# Mutating an Antibody Fv Against a PqqD Family Protein

The target is a PqqD family protein, or possibly one domain of it.

Target sequence: MNDKNYQKKKNLKQRNMESKLLLYDLDKGSLIELNNSAKYIWSKIEDKTMDDLINDYAEHYGIEHEIAVIDVITVTDELIKNGFITEM

Starting Fv, numbered sequentially along each chain: VH: EVQLVESGGGVVQPGRSLRLSCAASGFTIRDYGMHWVRQAPGKGPEWVAVILRRGGYTHSADSVKGRFTISRDNSFNTLYLQMNSLGPEDTAVYYCARMPFAWSVSLLDSEDNFWGQGTLVTVSS VL: QSVLTQPPSVSGAPGQRVTISCTGSSSDGGRFAGFHWYQQLPGRAPKLLIFDNNKRPSGVPDRFSGSKSGTSASLAITGLQTEDEAYYYCQSGDIKTATLVFGGGTKVTVL

The predicted pose of the binder on its target:
């Protein structure tokens, strides 16, 4: 039962570049870079449960569910750690 | 200061088991993905396994899948590697490491990478 | 096995520039993340030298630099010094399998 929802930080700036998204935390001054797959997760993180996001990610990239779990969990963990999303 | 100290290595016969430990200090291992990496004599490093910050999620190399289990005890700030069904191909120095595992996200100002000094495992008849 | 190929050795005189290549297999199925470089002195653990293709950790001299082009990465050492004699390993992530991969290593010899 992975029904947690996440909320994006409010005070941030986004810059869309060729194959990446830059996120800038205007409070801390932190900067991170998301590649296309992390960008996919970022675009859906507020709208889906973790289970649905993992399943959609696996289908979208044509990868095994086990790998999709690792990818989605590691991305969301890094975003939490750096304050770009919070668990609701 | 971040420090990682491995222990539990030694000489074992093929088919036997061994458990490695890694004591961490200067940080809380619960907050980081933690890894085991091994290096056979005269060879490059080979990644073995990771335990993710969020508990219960682990991943390992195909060469050790089903035989090795990574775990941690957050109350003792210690990482473990349970190694079963050891063969000569498992002979290596085993390193405990803290390093990024989220390739889709890059901290542009983070140099997060710490290794222990390693513990030698020799699998020999 | 390593999917990252490095030359087994390179050499240079003091003050010269050497480069070390790191080439991934050219399969679209094996996508590589950012490249990292490690220096390993005899009897020591690997030490991070370059991260995320071209960034230097604190304390690493600017004579070490990294670059990436496609599935290949390169480490350059300028102003080569005798203490640079070591093994150098590249490392990346295989995004498709969610694993870390290392090169076989390059011995740098200072003549």
């Amino acid at each position: 039962m992975n029904d947690k929802n996440y909320q994006k930080k409010k005070n941030l700036k986004q810059r869309n570049m060729e194959s990446k998204l830059l996120l800038y935390d205007l409070d801390k001054g932190s900067l991170i870079e998301l590649n296309n797959s992390a960008k996919y997760i970022w675009s859906k993180i507020e709208d889906k449960t973790m289970d649905d996001l993992i399943n959609d990610y696996a289908e979208h990239y044509g990868i095994e569910h086990e790998i999709a779990v690792i990818d989605v969990i590691t991305v969301t963990d890094e975003l939490i750690k750096n304050g770009f999303i919070t668990e609701m | 200061e971040v420090q990682l100290v491995e222990s539990g290595g030694g000489v074992v016969q093929p088919g036997r088991s061994l458990r490695l430990s890694c004591a961490a200090s200067g940080f809380t291992i619960r907050d980081y993905g933690m890894h085991w990496v091994r290096q056979a004599p005269g060879k490059g490093p080979e990644w073995v396994a990771v335990i993710l910050r969020r508990g219960g999620y682990t991943h390992s190399a195909d060469s050790v899948k089903g035989r090795f289990t990574i775990s941690r005890d957050n109350s003792f700030n210690t990482l473990y590697l349970q190694m079963n069904s050891l063969g000569p191909e498992d002979t290596a120095v085993y390193y405990c490491a803290r390093m990024p595992f989220a390739w889709s996200v890059s901290l542009l100002d983070s140099e997060d990478n710490f290794w222990g000094q390693g513990t030698l495992v020799t699998v020999s008849s | 096995q390593s999917v990252l190929t490095q030359p087994p050795s390179v050499s240079g005189a003091p003050g010269q520039r050497v480069t070390i290549s790191c080439t991934g297999s050219s399969s679209d199925g094996g996508r590589f993340a950012g490249f990292h470089w490690y220096q390993q002195l005899p009897g020591r653990a690997p030490k991070l030298l370059i991260f995320d293709n071209n960034k230097r950790p604190s304390g690493v001299p600017d004579r070490f630099s990294g670059s990436k082009s496609g599935t290949s990465a390169s480490l350059a050492i300028t102003g080569l010094q005798t203490e640079d004699e070591a093994y150098y390993y590249c490392q990346s992530g295989d995004i498709k399998t969610a694993t870390l991969v290392f090169g076989g290593g390059t011995k740098v010899t200072v003549l």

All structures and binding outcomes here are predictions drawn from computer models, not measurements.

## Round 1: VH L52F/H59Y

In CDR-H2, VH Leu52 packs against target Ile73, and VH His59 against target Ile70. Both become larger aromatic residues.

The result is a large predicted loss, and the variant has no reliable modeled pose. The extra bulk may crowd the target helix, though either mutation could be responsible.

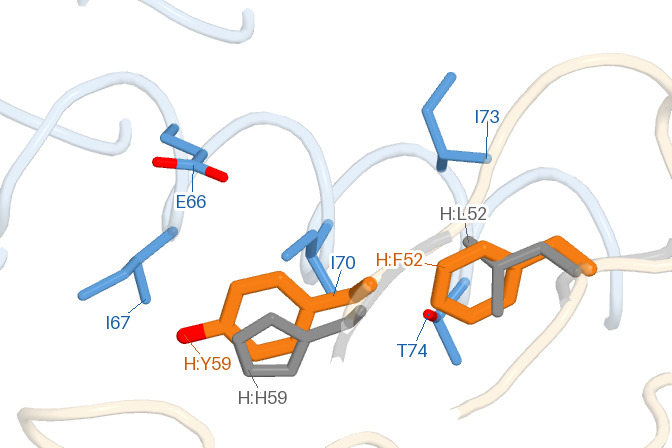
VH L52F/H59Y near target Ile70 and Ile73, with old side chains in gray, new ones in orange and target residues in blue. Throughout, dashed lines are the polar contacts of just the one model drawn; the text counts only contacts that most of the models share.

## Round 2: VH W103L/L107S

Both CDR-H3 side chains shrink. VH Trp103 only grazes target Asn35, while VH Leu107 rests on target Ile32.

The pair brings a predicted gain and becomes the current lead. Leu103 still grazes Asn35, Ser107 hardly reaches target Ile32 and Asn82, and the salt bridge from VH Lys65 to target Glu66 disappears. These contacts do not explain the gain.

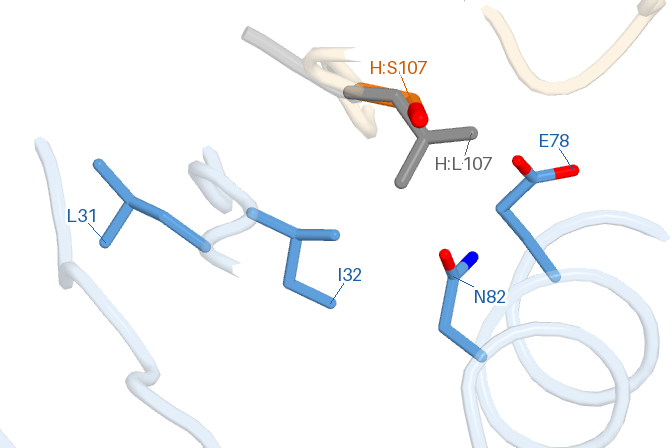
VH L107S beside target Leu31, Ile32, Glu78 and Asn82.

## Round 3: VH P100N

VH Pro100, a CDR-H3 residue with no steady target contact, becomes asparagine.

Predicted binding is essentially unchanged, so proline stays. Asn100 hydrogen-bonds to target Glu78, but that bond may merely replace bonds to water.

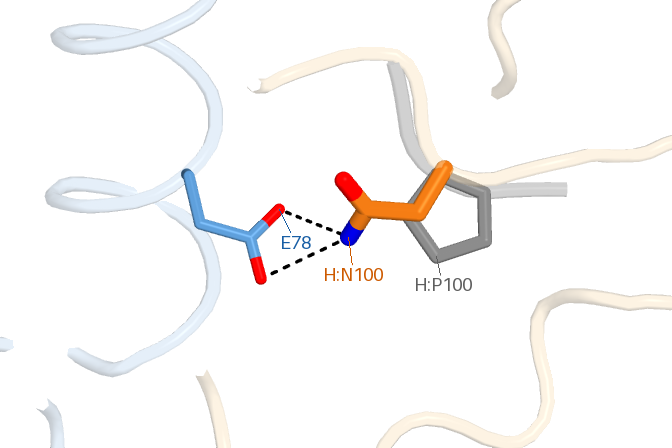
VH P100N with target Glu78.

## Round 4: VH D112K and VL I95G

VH Asp112 in CDR-H3 forms a salt bridge with target Lys81, and its charge is reversed. VL Ile95 in CDR-L3, which brushes target Asn35 and Asp71, loses its side chain.

With neither a predicted gain nor a loss, the current lead stands. Lys112 makes no steady contact and Gly95 very little. VH Asp109 takes over the bridge to Lys81, which may compensate.

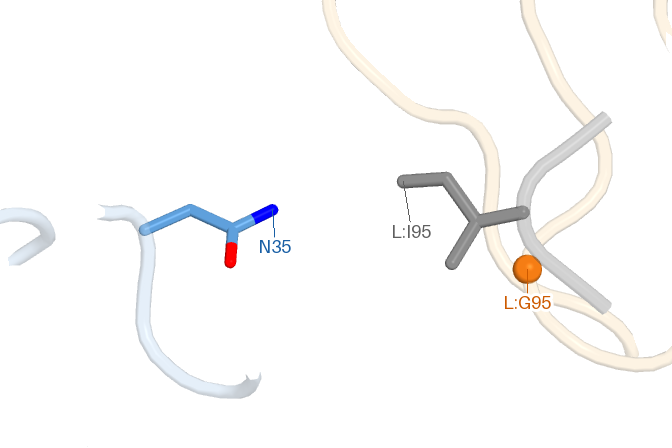
VL I95G near target Asn35.

## Round 5: VL R31T

In CDR-L1, VL Arg31 barely reaches target Ser37. Threonine replaces it.

The prediction holds level, and the mutation is not kept. Thr31 has no lasting contact, suggesting that this position contributes little.

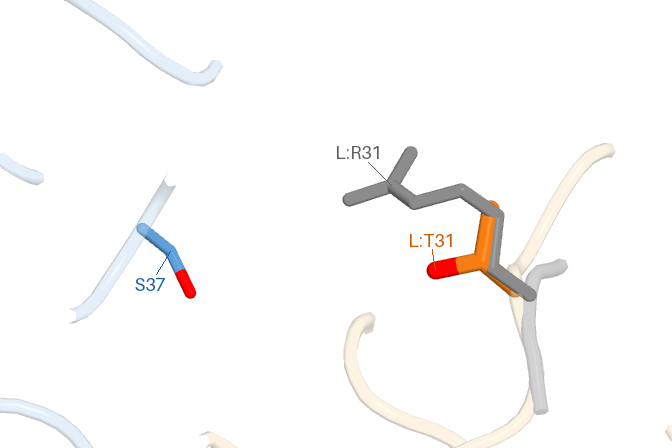
VL R31T near target Ser37.

## Round 6: VH S104F/S106K

These CDR-H3 serines form backbone-to-backbone hydrogen bonds, VH Ser104 with target Asn35 and VH Ser106 with target Glu33. Ser104 also makes another hydrogen bond to Asn35 and packs on target Ala38.

A predicted gain makes this the current lead. Both backbone bonds survive. Phe104 lies against target Asn35, Ser37, Asp71, Thr74 and Val75, while Lys106 packs along Glu33 and forms a salt bridge with it. The ring probably buries more surface and the lysine complements the acid, but their contributions cannot be separated.

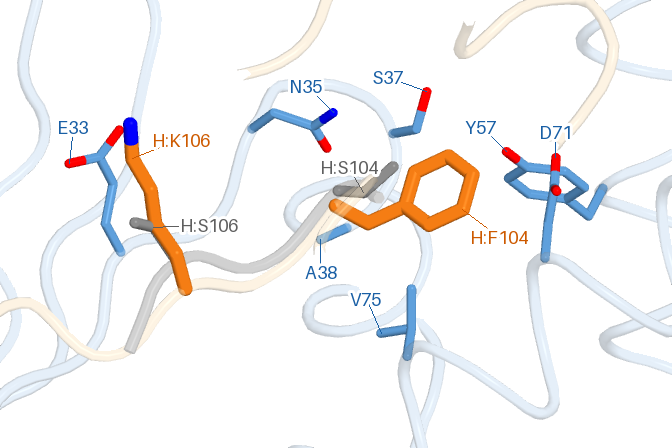
VH S104F/S106K among target Glu33, Asn35, Ser37, Asp71 and Val75.

## Round 7: VH R53K/V105P

VH Arg53 in CDR-H2 holds target Asp77 through packing, a salt bridge and a hydrogen bond to its backbone. VH Val105 in CDR-H3 nestles among target Ile32, Leu34, Val75 and Glu78.

This pair is rejected with a large predicted loss. No dependable pose emerges. Proline may distort the loop between its backbone bonds, and lysine may not reproduce arginine's hydrogen bonding.

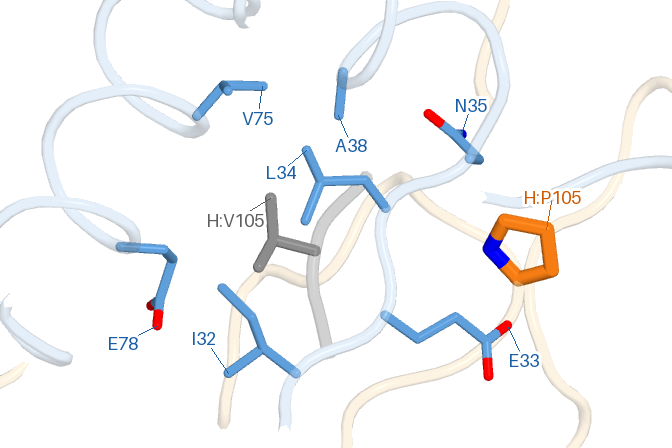
VH V105P laid onto the earlier design's pose, near target Ile32, Leu34, Val75 and Glu78.

## Round 8: VH R54G

VH Arg54 in CDR-H2 hydrogen-bonds to target Tyr6, Thr76 and the Ile73 backbone. It also packs on Ile73 and target Asp77, forming a salt bridge with the latter.

Removing the side chain gives a predicted loss, so arginine stays. Gly54 has no steady contact. Because the mutation is made alone, it supports a real contribution from the arginine's network, although glycine may also loosen the loop.

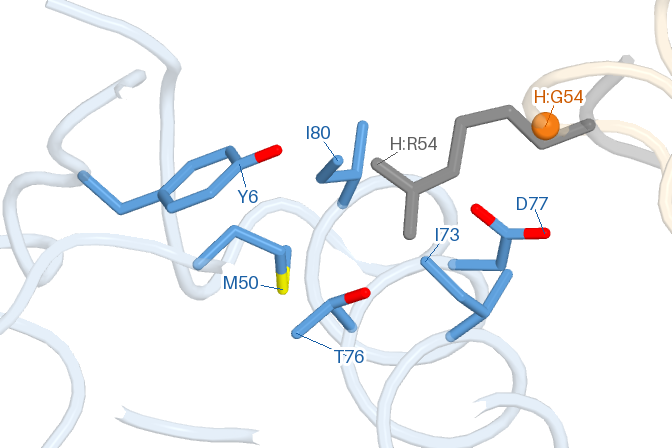
VH R54G with target Tyr6, Ile73, Thr76 and Asp77.

## Round 9: VH R53A and VL G93I

VH Arg53, the partner of target Asp77, is cut back to alanine. VL Gly93 in CDR-L3, which makes no steady contact, becomes isoleucine.

The predicted loss is large, and both are discarded. Ala53 scarcely touches Asp77, and Ile93 finds no target partner. The missing salt bridge is the likeliest cause, though isoleucine could disturb its own loop.

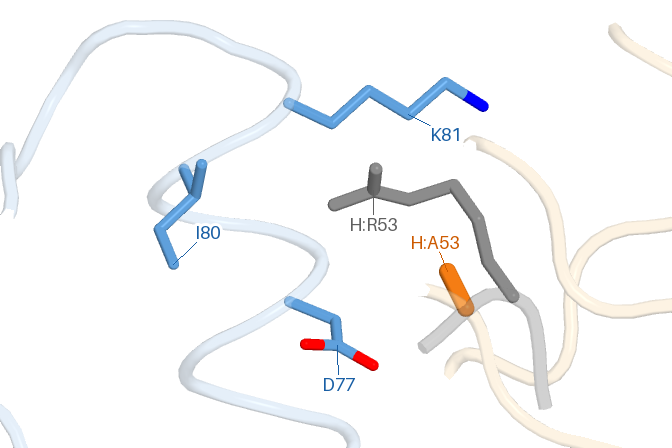
VH R53A beside target Asp77, Ile80 and Lys81.

## Round 10: VH Y57W/L103R

VH Tyr57 in CDR-H2 covers target Val69 and Ile73. VH Leu103 now makes a backbone hydrogen bond to target Asn35.

A large predicted loss leaves the current lead in place. Trp57 keeps the same partners, while Arg103 trades the backbone bond for a salt bridge with target Asp71. The contacts offer no clear explanation, but a new salt bridge evidently does not guarantee a gain.

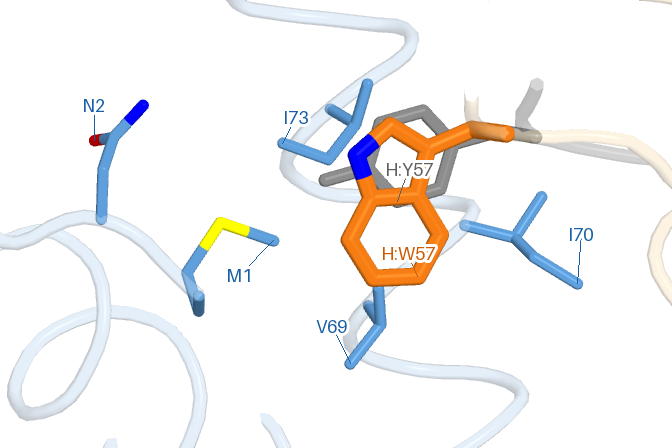
VH Y57W near target Val69, Ile70 and Ile73.

## Round 11: VH H59Y/L108F

VH His59 sits on target Ile70, and VH Leu108 in CDR-H3 lightly touches target Leu31.

Enlarging both produces a predicted loss, and neither is kept. Tyr59 packs on target Glu66 and Ile70, and Phe108 spreads over target Leu31, Ile32 and Glu33. The wider contact does not account for the loss, which may reflect strain.

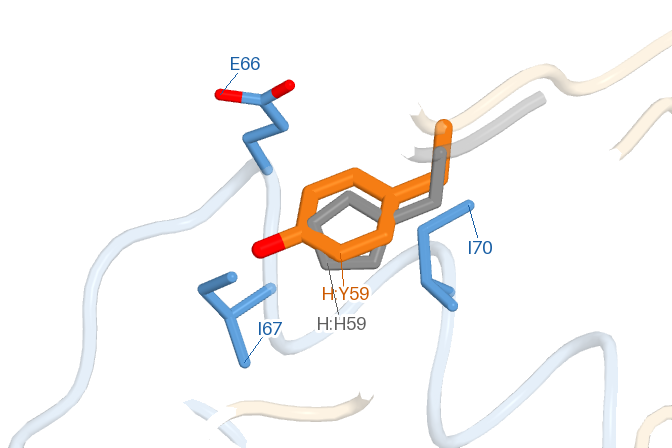
VH H59Y with target Glu66, Ile67 and Ile70.

## Round 12: VH H59Y/F104W

The same mutation of VH His59, over target Ile70, accompanies enlargement of VH Phe104, which lies between target Asn35 and Val75.

The current lead is retained after a predicted loss. Tyr59 stays on Ile70, Trp104 keeps the phenylalanine's contacts except target Ser37, and VH Arg54 loses its salt bridge to target Asp77. Every variant carrying H59Y fares worse, making it suspect, but it is never tested alone.

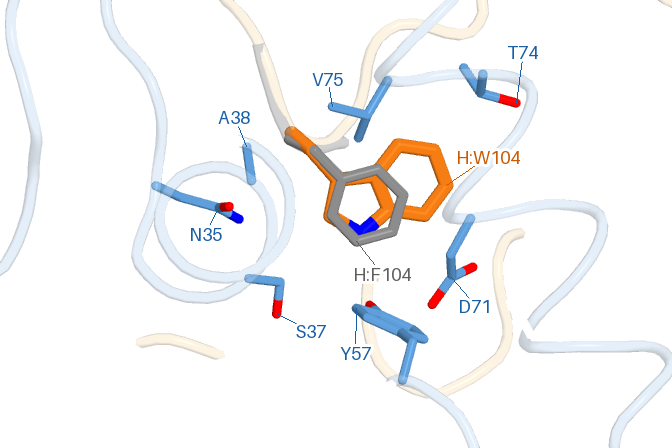
VH F104W among target Asn35, Ser37, Asp71, Thr74 and Val75.

## Round 13: VH L52P/R54H

Proline replaces VH Leu52 on target Ile73. Histidine replaces VH Arg54, which links target Tyr6, Ile73, Thr76 and Asp77.

Here the predicted loss is large, and the pair is dropped. Pro52 still packs on Ile73. His54 touches Thr76 and hydrogen-bonds to Asp77, but lacks the salt bridge and the bond to Tyr6. A shorter, mostly neutral side chain probably cannot replace arginine, and proline may add strain.

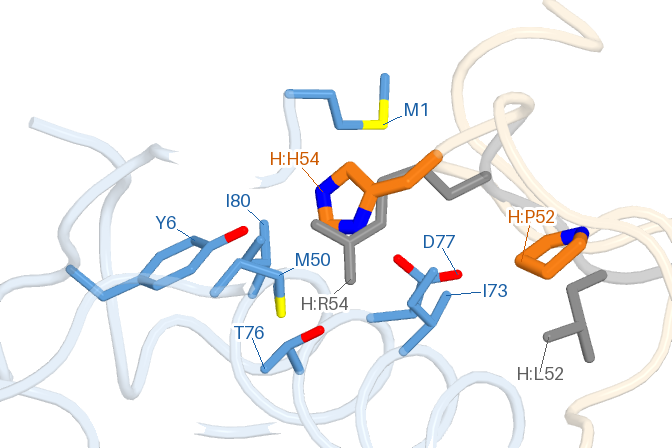
VH L52P/R54H near target Tyr6, Ile73, Thr76 and Asp77.

## Round 14: VL A98R

VL Ala98 in CDR-L3 packs against target Ile70 and is lengthened to arginine.

This single mutation yields a large predicted gain and becomes the current lead. Arg98 lies along target Ile67 and Ile70 and forms a salt bridge with target Asp71. Its hydrocarbon stem and charged tip seem well matched to isoleucines beside an acid. Elsewhere, VH Tyr57 gains a hydrogen bond to target Asn2, and VH Leu108 a backbone bond to target Leu31.

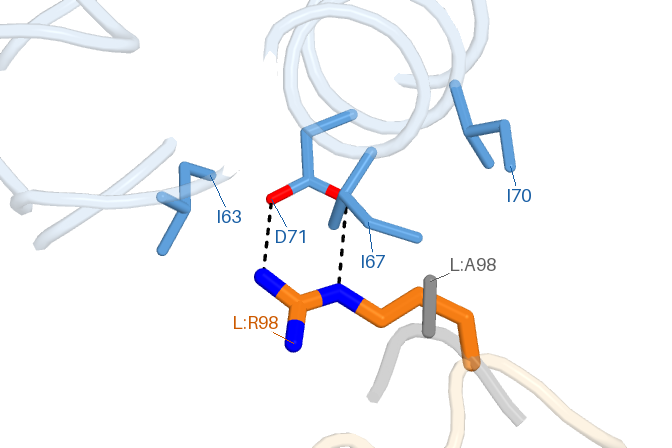
VL A98R with target Ile67, Ile70 and Asp71.

## Round 15: VH L52I and VL R98K

Both mutations are conservative. VH Leu52 touches target Ile73, while VL Arg98 spans target Ile67, Ile70 and Asp71.

Together they cause a large predicted loss and are not adopted. Ile52 packs on target Asp77 instead of Ile73. Lys98 keeps the Asp71 salt bridge but leaves both isoleucines. Lost hydrophobic packing at either site could be the cause.

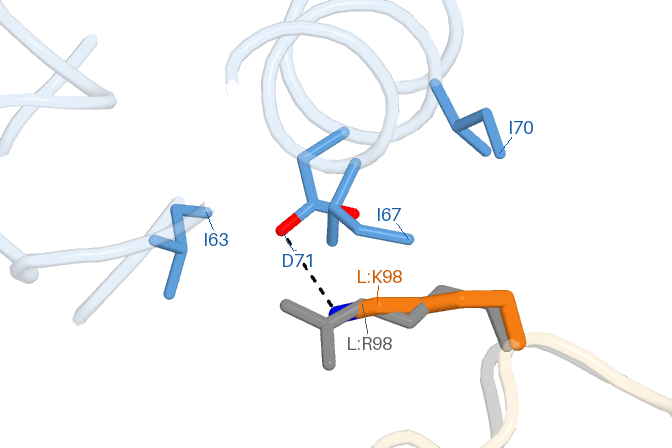
VL R98K beside target Ile67, Ile70 and Asp71.

## Round 16: VH A102T

VH Ala102 in CDR-H3, with no steady target contact in the current lead, becomes threonine.

The prediction shows no appreciable change, so alanine remains. Thr102 likewise finds no partner.

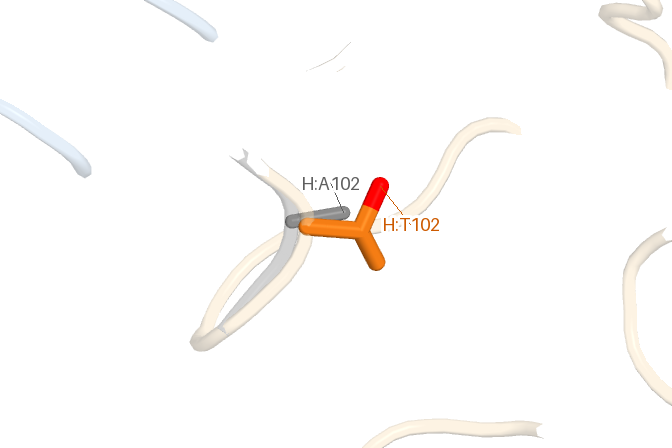
Close-up of VH A102T, with no target residue near enough to be drawn.

## The resulting design

The best design overall comes from round 14 and carries VH W103L/S104F/S106K/L107S and VL A98R. It shows a large predicted gain over the start, with a confidently modeled interface.

Final sequence: VH: EVQLVESGGGVVQPGRSLRLSCAASGFTIRDYGMHWVRQAPGKGPEWVAVILRRGGYTHSADSVKGRFTISRDNSFNTLYLQMNSLGPEDTAVYYCARMPFALFVKSLDSEDNFWGQGTLVTVSS VL: QSVLTQPPSVSGAPGQRVTISCTGSSSDGGRFAGFHWYQQLPGRAPKLLIFDNNKRPSGVPDRFSGSKSGTSASLAITGLQTEDEAYYYCQSGDIKTRTLVFGGGTKVTVL

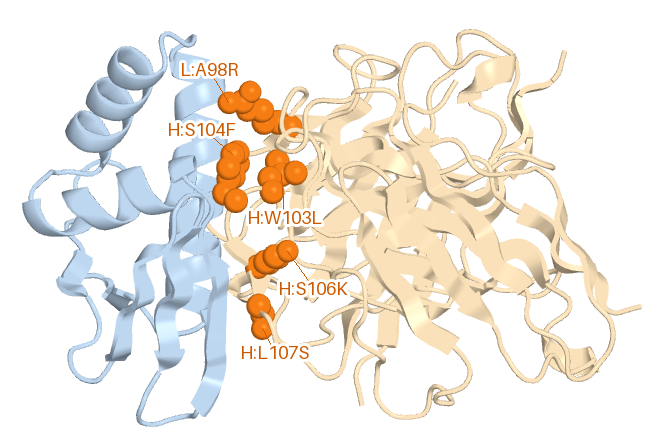
The final complex, with the target in pale blue, the binder in pale orange and side chains that differ from the start as orange spheres.

## What this target wants from a binder

The predictions favor arginines facing the acids of the target helix: VH Arg53 and Arg54 at Asp77, and VL Arg98 at Asp71. Nearby, target Ile67, Val69, Ile70 and Ile73 are covered by VH Leu52, Tyr57 and His59 and by the stem of VL Arg98.

Along the target strand, the models favor a CDR-H3 that keeps its backbone bonds to Leu31, Glu33 and Asn35. The preferred side chains are phenylalanine at VH 104, a compact hydrophobe such as valine at VH 105, and lysine at VH 106 opposite Glu33.

The predictions argue against shortening the three interface arginines, even to lysine, replacing VH Leu52, putting proline at VH 105, or enlarging the rings at VH 57, 59 and 104. Most of these cautions rest on paired mutations, so individual blame is uncertain. Mutations at VH 100, VH 102 and VL 31 make little predicted difference, and added contacts alone are a poor guide to improvement.